# Design review of a nanobody against an MmcQ/YjbR family protein

The target was an MmcQ/YjbR family DNA-binding protein from Enterobacterales.

Target sequence: MTNSDLLTYCMSKPGAEQSVHSDWKATQIKSNGVLFAMVHEVKGRPAVSLKSTPALAELLREEHNDIFPSQHLNKSHWSTLYLDGSLKDSQIYYLVDASFDQIATVK

Starting nanobody, numbered sequentially along the chain: QLQLVESGGGLVQAGGSMRLSCAASRNDIFVYSGWHRQAPGKQRELVAKILAGETSYADSVKGRFTISRDNTKNTVYLQMNSLKVEDTAVYYCAAFGVYWELMYWGQGTQVTVSS

Modelled complex:
């Protein structure tokens, strides 16, 4: 999928707002002020950074070569995944939903 | 407290079918659901998994076993067809939810395939 396809999906989430981080050339998507996705490029490829628990991040990175620690965000909670790699679109959407649900229960 | 409870095991003749169930005590979003098995004197091995909505299988069970998940019942299933004596093992379910700090395991259910 493209960065535009992913942005559209992320913006469908309740309370989603986007902004550009110019230094990272990244679009941040937050819900109620809390970041759940960052859309950018890595090595010229479309990518998204998503949040998870550290243990789940380790599982995902072991299972997929296209999932790796975030360059800019906390590496234990944030993983980056290529949008044009071996992950199916359905898996990418599933992981966006998981990231959003991480932040939706914040007190 | 989250619990995973396996059911559906027992004795079955070779060539037969059996369905295992693994029910979670609460309705979480799962990134991983899986079935593992341990035969006597062997190490635990992966049988089937669902990772971020995608299924995969060990070579020894492809075409005979099907993993599925019913989110309305918080239950993952393993449908086992064309069972063989070498499928005899304790079967464990495992799951990893969005909020969890570790993988949770069930207590296991015995499957015995007689010739």
């Amino acid at each position: 999928m493209t960065n535009s396809d992913l942005l559209t999906y992320c913006m469908s989430k309740p309370g989603a707002e986007q902004s550009v981080h110019s230094d990272w050339k990244a679009t941040q998507i937050k819900s109620n002020g809390v970041l759940f996705a960052m859309v950018h490029e890595v090595k010229g490829r479309p990518a998204v950074s998503l949040k998870s628990t550290p243990a789940l991040a380790e599982l995902l990175r072991e299972e997929h070569n296209d999932i790796f620690p975030s360059q800019h965000l906390n590496k234990s909670h944030w993983s980056t995944l290529y949008l044009d790699g071996s992950l199916k679109d359905s898996q990418i959407y599933y992981l966006v939903d998981a990231s959003f649900d991480q932040i939706a229960t914040v007190k | 407290q989250l619990q995973l409870v396996e059911s559906g095991g027992g004795l079955v003749q070779a060539g037969g079918s059996m369905r295992l169930s693994c029910a979670a005590s609460r309705n979480d979003i799962f990134v991983y659901s899986g079935w593992h098995r341990q035969a006597p004197g062997k190490q635990r091995e992966l049988v089937a998994k669902i990772l971020a909505g995608e299924t995969s299988y060990a070579d020894s069970v492809k075409g005979r076993f099907t993993i599925s998940r019913d989110n309305t019942k918080n239950t993952v299933y393993l449908q086992m067809n064309s069972l063989k004596v070498e499928d005899t093992a304790v079967y464990y379910c495992a799951a990893f939810g969005v909020y969890w700090e570790l993988m949770y395991w069930g207590q296991g259910t015995q499957v015995t395939v007689s010739s």

All structures and effects on binding described here were computed, and none was tested by experiment.

## 1. Gly97→Phe

Gly97→Phe in CDR3 was predicted to be deleterious. The glycine had only grazed target Leu56, and with phenylalanine the nanobody could not be placed reliably. The loop may need glycine's small size or backbone freedom here. The starting design remained the template.

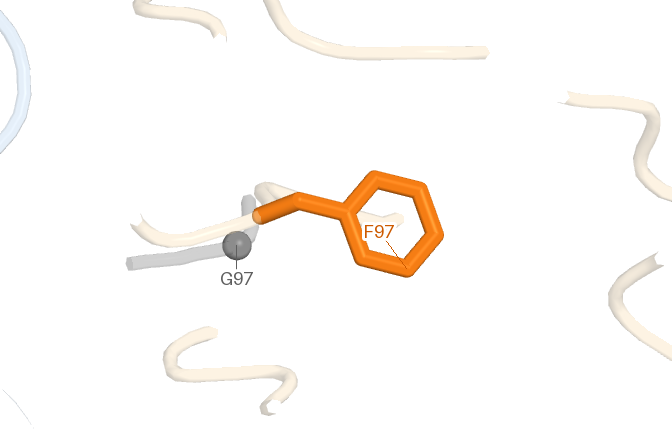
Gly97→Phe, with the old side chain gray and the new one orange; target residues, blue in these close-ups, are too distant to appear here. Throughout, dashed lines are the polar contacts of just the one model drawn; some don't hold up in repeat predictions, and the text doesn't count them.

## 2. Phe96→Lys

Phe96→Lys in CDR3 reduced predicted binding. The phenylalanine had covered target Ala55, Leu56 and Leu59, whereas the variant had no well-defined binding mode and was dropped. A charged amine probably suited this hydrophobic helical patch poorly.

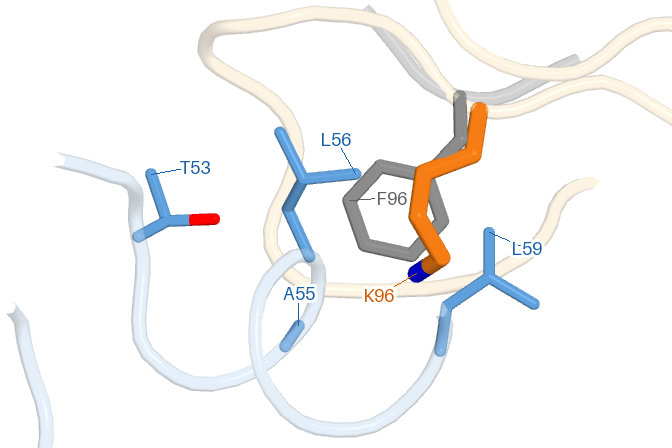
Phe96→Lys beside target Thr53, Ala55, Leu56 and Leu59.

## 3. Tyr32→Val

With Tyr32→Val in CDR1, the modelled interface deteriorated sharply. Tyrosine had rested against target Leu59, which a short, branched valine may be unable to reach. No dependable arrangement of the complex emerged, and the template was kept.

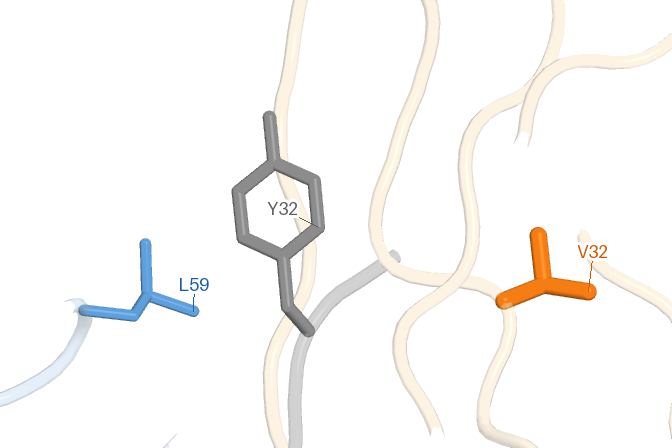
Tyr32→Val, overlaid on the template's pose, with target Leu59.

## 4. Val31→Ile and Tyr99→Ser

Pairing Val31→Ile in CDR1 with Tyr99→Ser in CDR3 was predicted to be neutral. Isoleucine kept valine's contact with target Leu56 and, along with binder Ile29, reached target Tyr94. Serine gave up tyrosine's hydrogen bond to the target Asp101 backbone and its packing against Asp101, Gln102 and Thr105. Binder Asp28 also came near the similarly charged Asp101. Gains and losses may have cancelled, and the pair was not adopted.

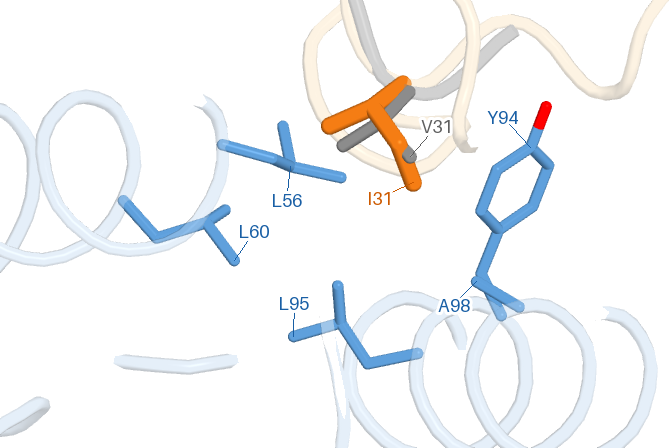
Val31→Ile among target Leu56, Leu60, Tyr94, Leu95 and Ala98.

## 5. Trp100→Ser

Trp100→Ser in CDR3 greatly improved predicted binding, and this variant became the template. Trp100 had made a backbone hydrogen bond to target Thr53, while serine only brushed Thr53 and Ala55. Elsewhere, binder Ile29 gained packing against target Tyr94, and binder Tyr99 lost its packing against target Asp101. These contacts did not explain so large a gain; possibly the bulky indole had hindered the loop's fit.

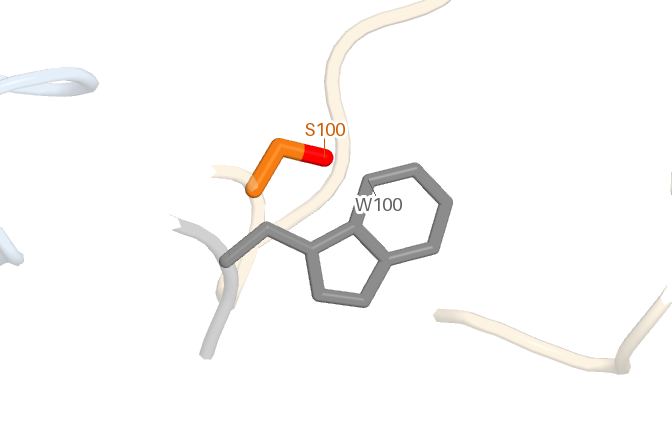
Trp100→Ser, with no target residue near enough to be drawn.

## 6. Ala52→Thr

Ala52→Thr in CDR2 was predicted to be strongly deleterious and was not retained. Threonine kept alanine's contacts with target Gln91, Tyr94 and Leu95 and added a hydrogen bond to Gln91. However, binder Leu51 lost its backbone hydrogen bond to that glutamine, and binder Ile29 no longer lay against Tyr94. The branched side chain probably displaced its neighbours at a tight spot.

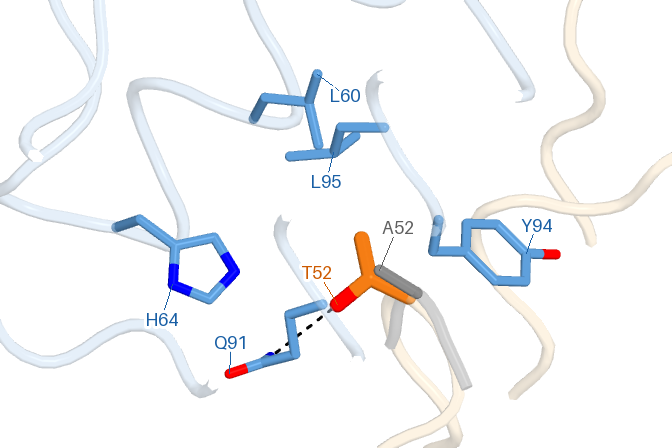
Ala52→Thr with target Leu60, His64, Gln91, Tyr94 and Leu95.

## 7. Val31→Phe

After Val31→Phe, predicted binding was greatly reduced. Valine had sat against target Leu56, and the aromatic replacement left the nanobody's placement uncertain. The ring was probably too large for this site, and the template kept valine.

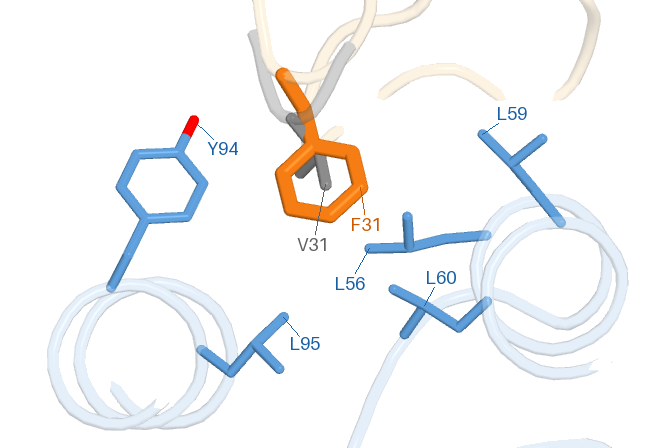
Val31→Phe amid target Leu56, Leu59, Leu60, Tyr94 and Leu95.

## 8. Tyr99→Ser

On its own, Tyr99→Ser was predicted to be beneficial and was carried forward. Tyrosine's hydrogen bond to target Asp101 gave way to a glancing contact with Gln102, against which binder Val98 also stopped packing. Lost contacts could not account for the gain, although a smaller residue may have relaxed the loop. Variant 4 had also carried Ile31 and Trp100, either of which could have masked the benefit.

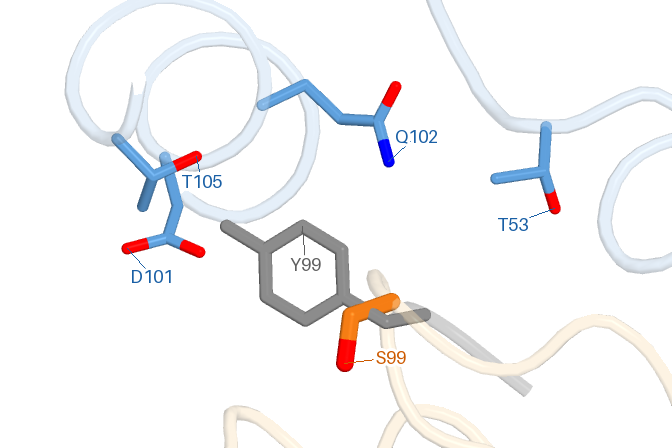
Tyr99→Ser near target Thr53, Asp101, Gln102 and Thr105.

## 9. Phe30→Pro and Gly53→Glu

Phe30→Pro in CDR1 with Gly53→Glu in CDR2 made the modelled interface deteriorate severely. In the template, Phe30 made a backbone hydrogen bond to target Tyr94, which Gly53 lightly touched. The variant gave no credible complex and was discarded. Proline could have distorted that backbone, or glutamate could have crowded the tyrosine; their effects were not separated.

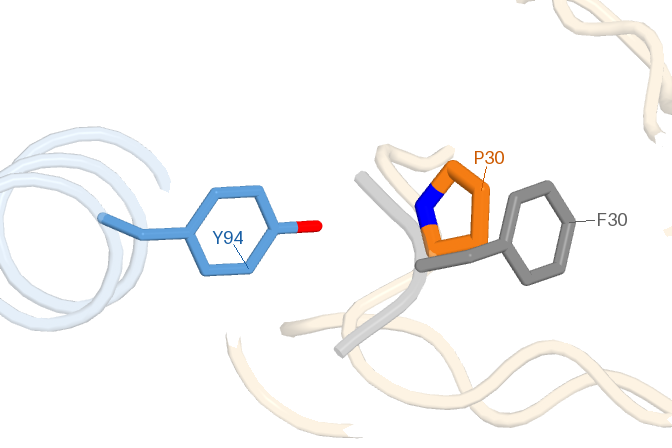
Phe30→Pro next to target Tyr94.

## 10. Lys49→Thr and Ser99→Asp

Together, Lys49→Thr in CDR2 and Ser99→Asp in CDR3 were predicted to be highly deleterious. Lysine had formed a salt bridge with target Glu63, and serine had skimmed target Gln102. The variant's orientation was unresolved, so loss of the bridge and repulsion from target Asp101 were only plausible causes. Neither mutation was kept.

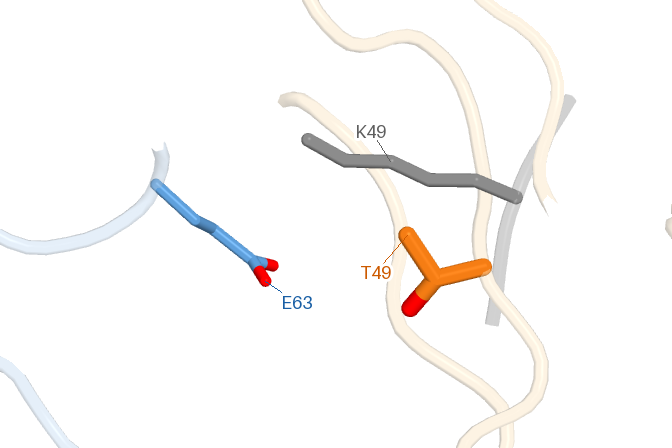
Lys49→Thr opposite target Glu63.

## 11. Tyr32→Trp and Leu102→Gly

With Tyr32→Trp in CDR1 and Leu102→Gly in CDR3, the modelled interface improved, and both entered the template. Tryptophan preserved the contact with target Leu59 and added packing and a hydrogen bond to Glu63, as suits a broad ring bearing an NH donor. Leu102 had lacked a consistent target contact, and glycine just reached target Ala55. The indole offered the more visible explanation, but this variant could not apportion the gain.

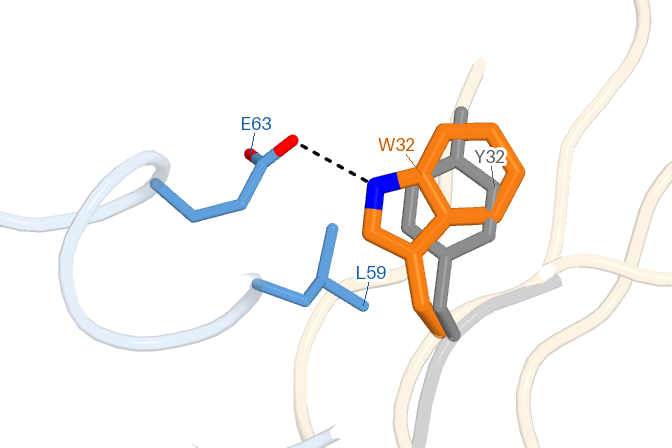
Tyr32→Trp with target Leu59 and Glu63.

## 12. Phe30→Tyr and Leu51→His

Combining Phe30→Tyr in CDR1 with Leu51→His in CDR2 reduced predicted binding sharply, so the template stood. The backbone hydrogen bonds to target Tyr94 and Gln91 survived. Histidine also kept leucine's contact with target Glu63 while adding packing and a hydrogen bond to His64. Nothing in these contacts explained the loss, although burying more polar groups may have been costly.

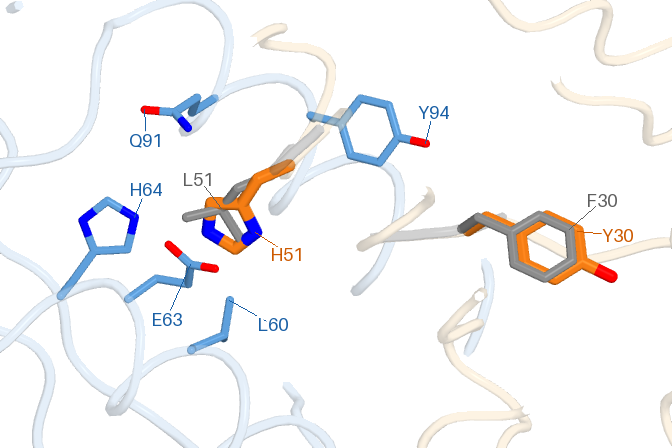
Leu51→His and Phe30→Tyr with target Leu60, Glu63, His64, Gln91 and Tyr94.

## 13. Val31→Ile and Phe96→Leu

Val31→Ile plus Phe96→Leu was predicted to be strongly deleterious and was set aside. Isoleucine extended from target Leu56 to Tyr94 and Ala98, while leucine held target Ala55 and Leu56 but lost Leu59. Binder Trp32 stopped packing against target Glu63, and binder Asp28 was no longer close to target Asp101. Poorer coverage of Leu59 and Glu63 may have outweighed any relief of repulsion, though crowding by isoleucine could also have contributed.

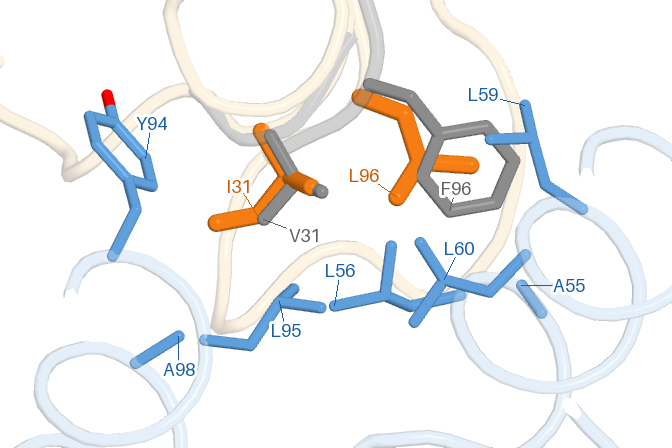
Val31→Ile and Phe96→Leu with target Ala55, Leu56, Leu59, Leu60, Tyr94, Leu95 and Ala98.

## 14. Trp32→Met

Trp32→Met reduced predicted binding, and tryptophan stayed. Methionine still met target Leu59 but lost both the packing and the hydrogen bond to Glu63. This supported the inference that the indole was useful because it engaged both residues.

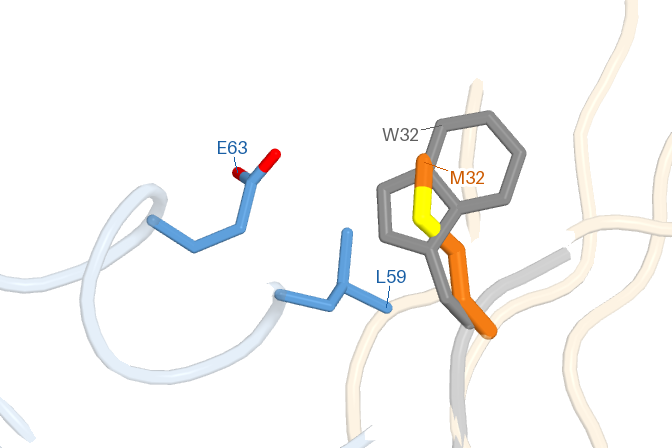
Trp32→Met beside target Leu59 and Glu63.

## 15. Val31→Met

Under Val31→Met, the modelled interface deteriorated greatly. Methionine reached beyond target Leu56 to Leu60, Tyr94 and Leu95, and binder Val98 gained contact with Leu56, but binder Ala52 lost its packing against Leu95. Despite touching more of the target, the longer chain may have overfilled the space between the helices. It was not adopted.

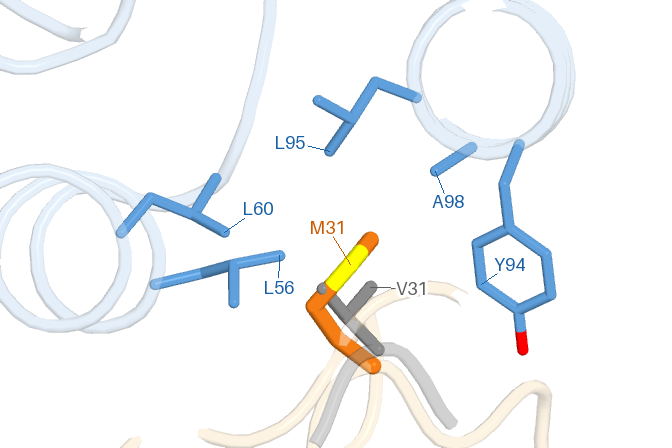
Val31→Met among target Leu56, Leu60, Tyr94, Leu95 and Ala98.

## 16. Leu51→Asn

Leu51→Asn was predicted to be severely deleterious, leaving the template unchanged. Leucine had leaned on target Glu63 and made a backbone hydrogen bond to Gln91; with asparagine, no trustworthy binding geometry was found. Like the histidine in variant 12, this was consistent with a preference for a nonpolar side chain.

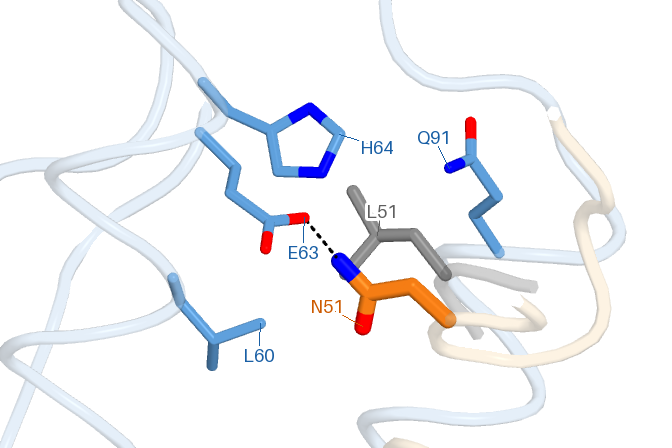
Leu51→Asn with target Leu60, Glu63, His64 and Gln91.

## 17. Val31→Phe and Trp32→Tyr

Val31→Phe with Trp32→Tyr greatly reduced predicted binding and was rejected. The template residues had engaged target Leu56, Leu59 and Glu63, whereas the variant could not be positioned with confidence. Phenylalanine was the likelier cause, given its effect alone in variant 7 and the presence of Tyr32 in earlier templates.

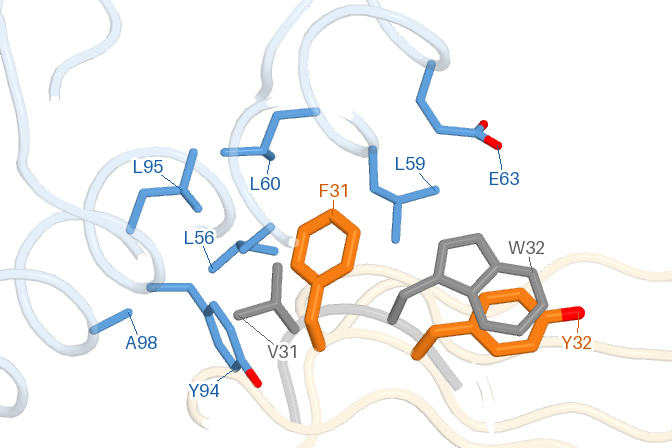
Val31→Phe and Trp32→Tyr with target Leu56, Leu59, Leu60, Glu63, Tyr94, Leu95 and Ala98.

## The final design and what the target favors

Variant 11 was the best overall, with predicted binding greatly improved over the start. It carried Tyr32→Trp, Tyr99→Ser, Trp100→Ser and Leu102→Gly.

Final sequence: QLQLVESGGGLVQAGGSMRLSCAASRNDIFVWSGWHRQAPGKQRELVAKILAGETSYADSVKGRFTISRDNTKNTVYLQMNSLKVEDTAVYYCAAFGVSSEGMYWGQGTQVTVSS

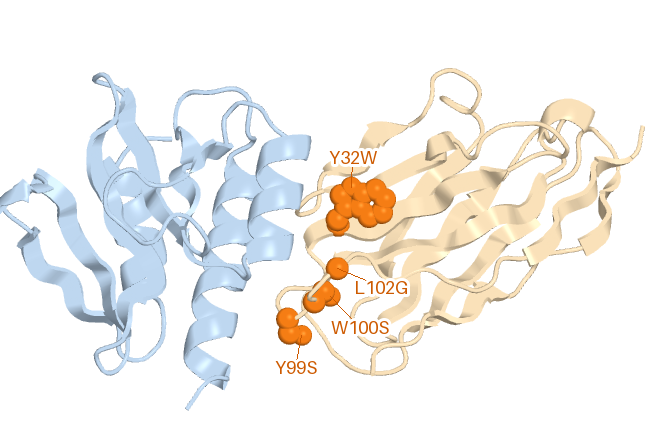
The final complex, with the target pale blue, the binder pale orange and side chains that differ from the start as orange spheres.

The predictions favored a close fit against the target helices bearing Leu56, Leu59 and Glu63 on one side and Gln91, Tyr94 and Leu95 on the other. On the binder, aromatic Trp32 and Phe96 covered the first helix, while compact Val31 and Ala52 filled apparently tight sites. Binder Trp32, positively charged Lys49 and nonpolar Leu51 all engaged target Glu63. Backbone hydrogen bonds linked binder Phe30, Leu51, Val98 and, in the final model, Ser100 to target Tyr94, Gln91, Gln102 and Thr53, respectively.

In CDR3, the models preferred glycine at 97 and serine at 99 and 100 over aromatic residues; Gly102 was never assessed alone. They argued against enlarging binder positions 31 or 52, giving up the rings at 32 or 96, or making 51 polar. Extra contacts or hydrogen bonds did not by themselves improve predicted binding, particularly when neighbouring residues lost theirs.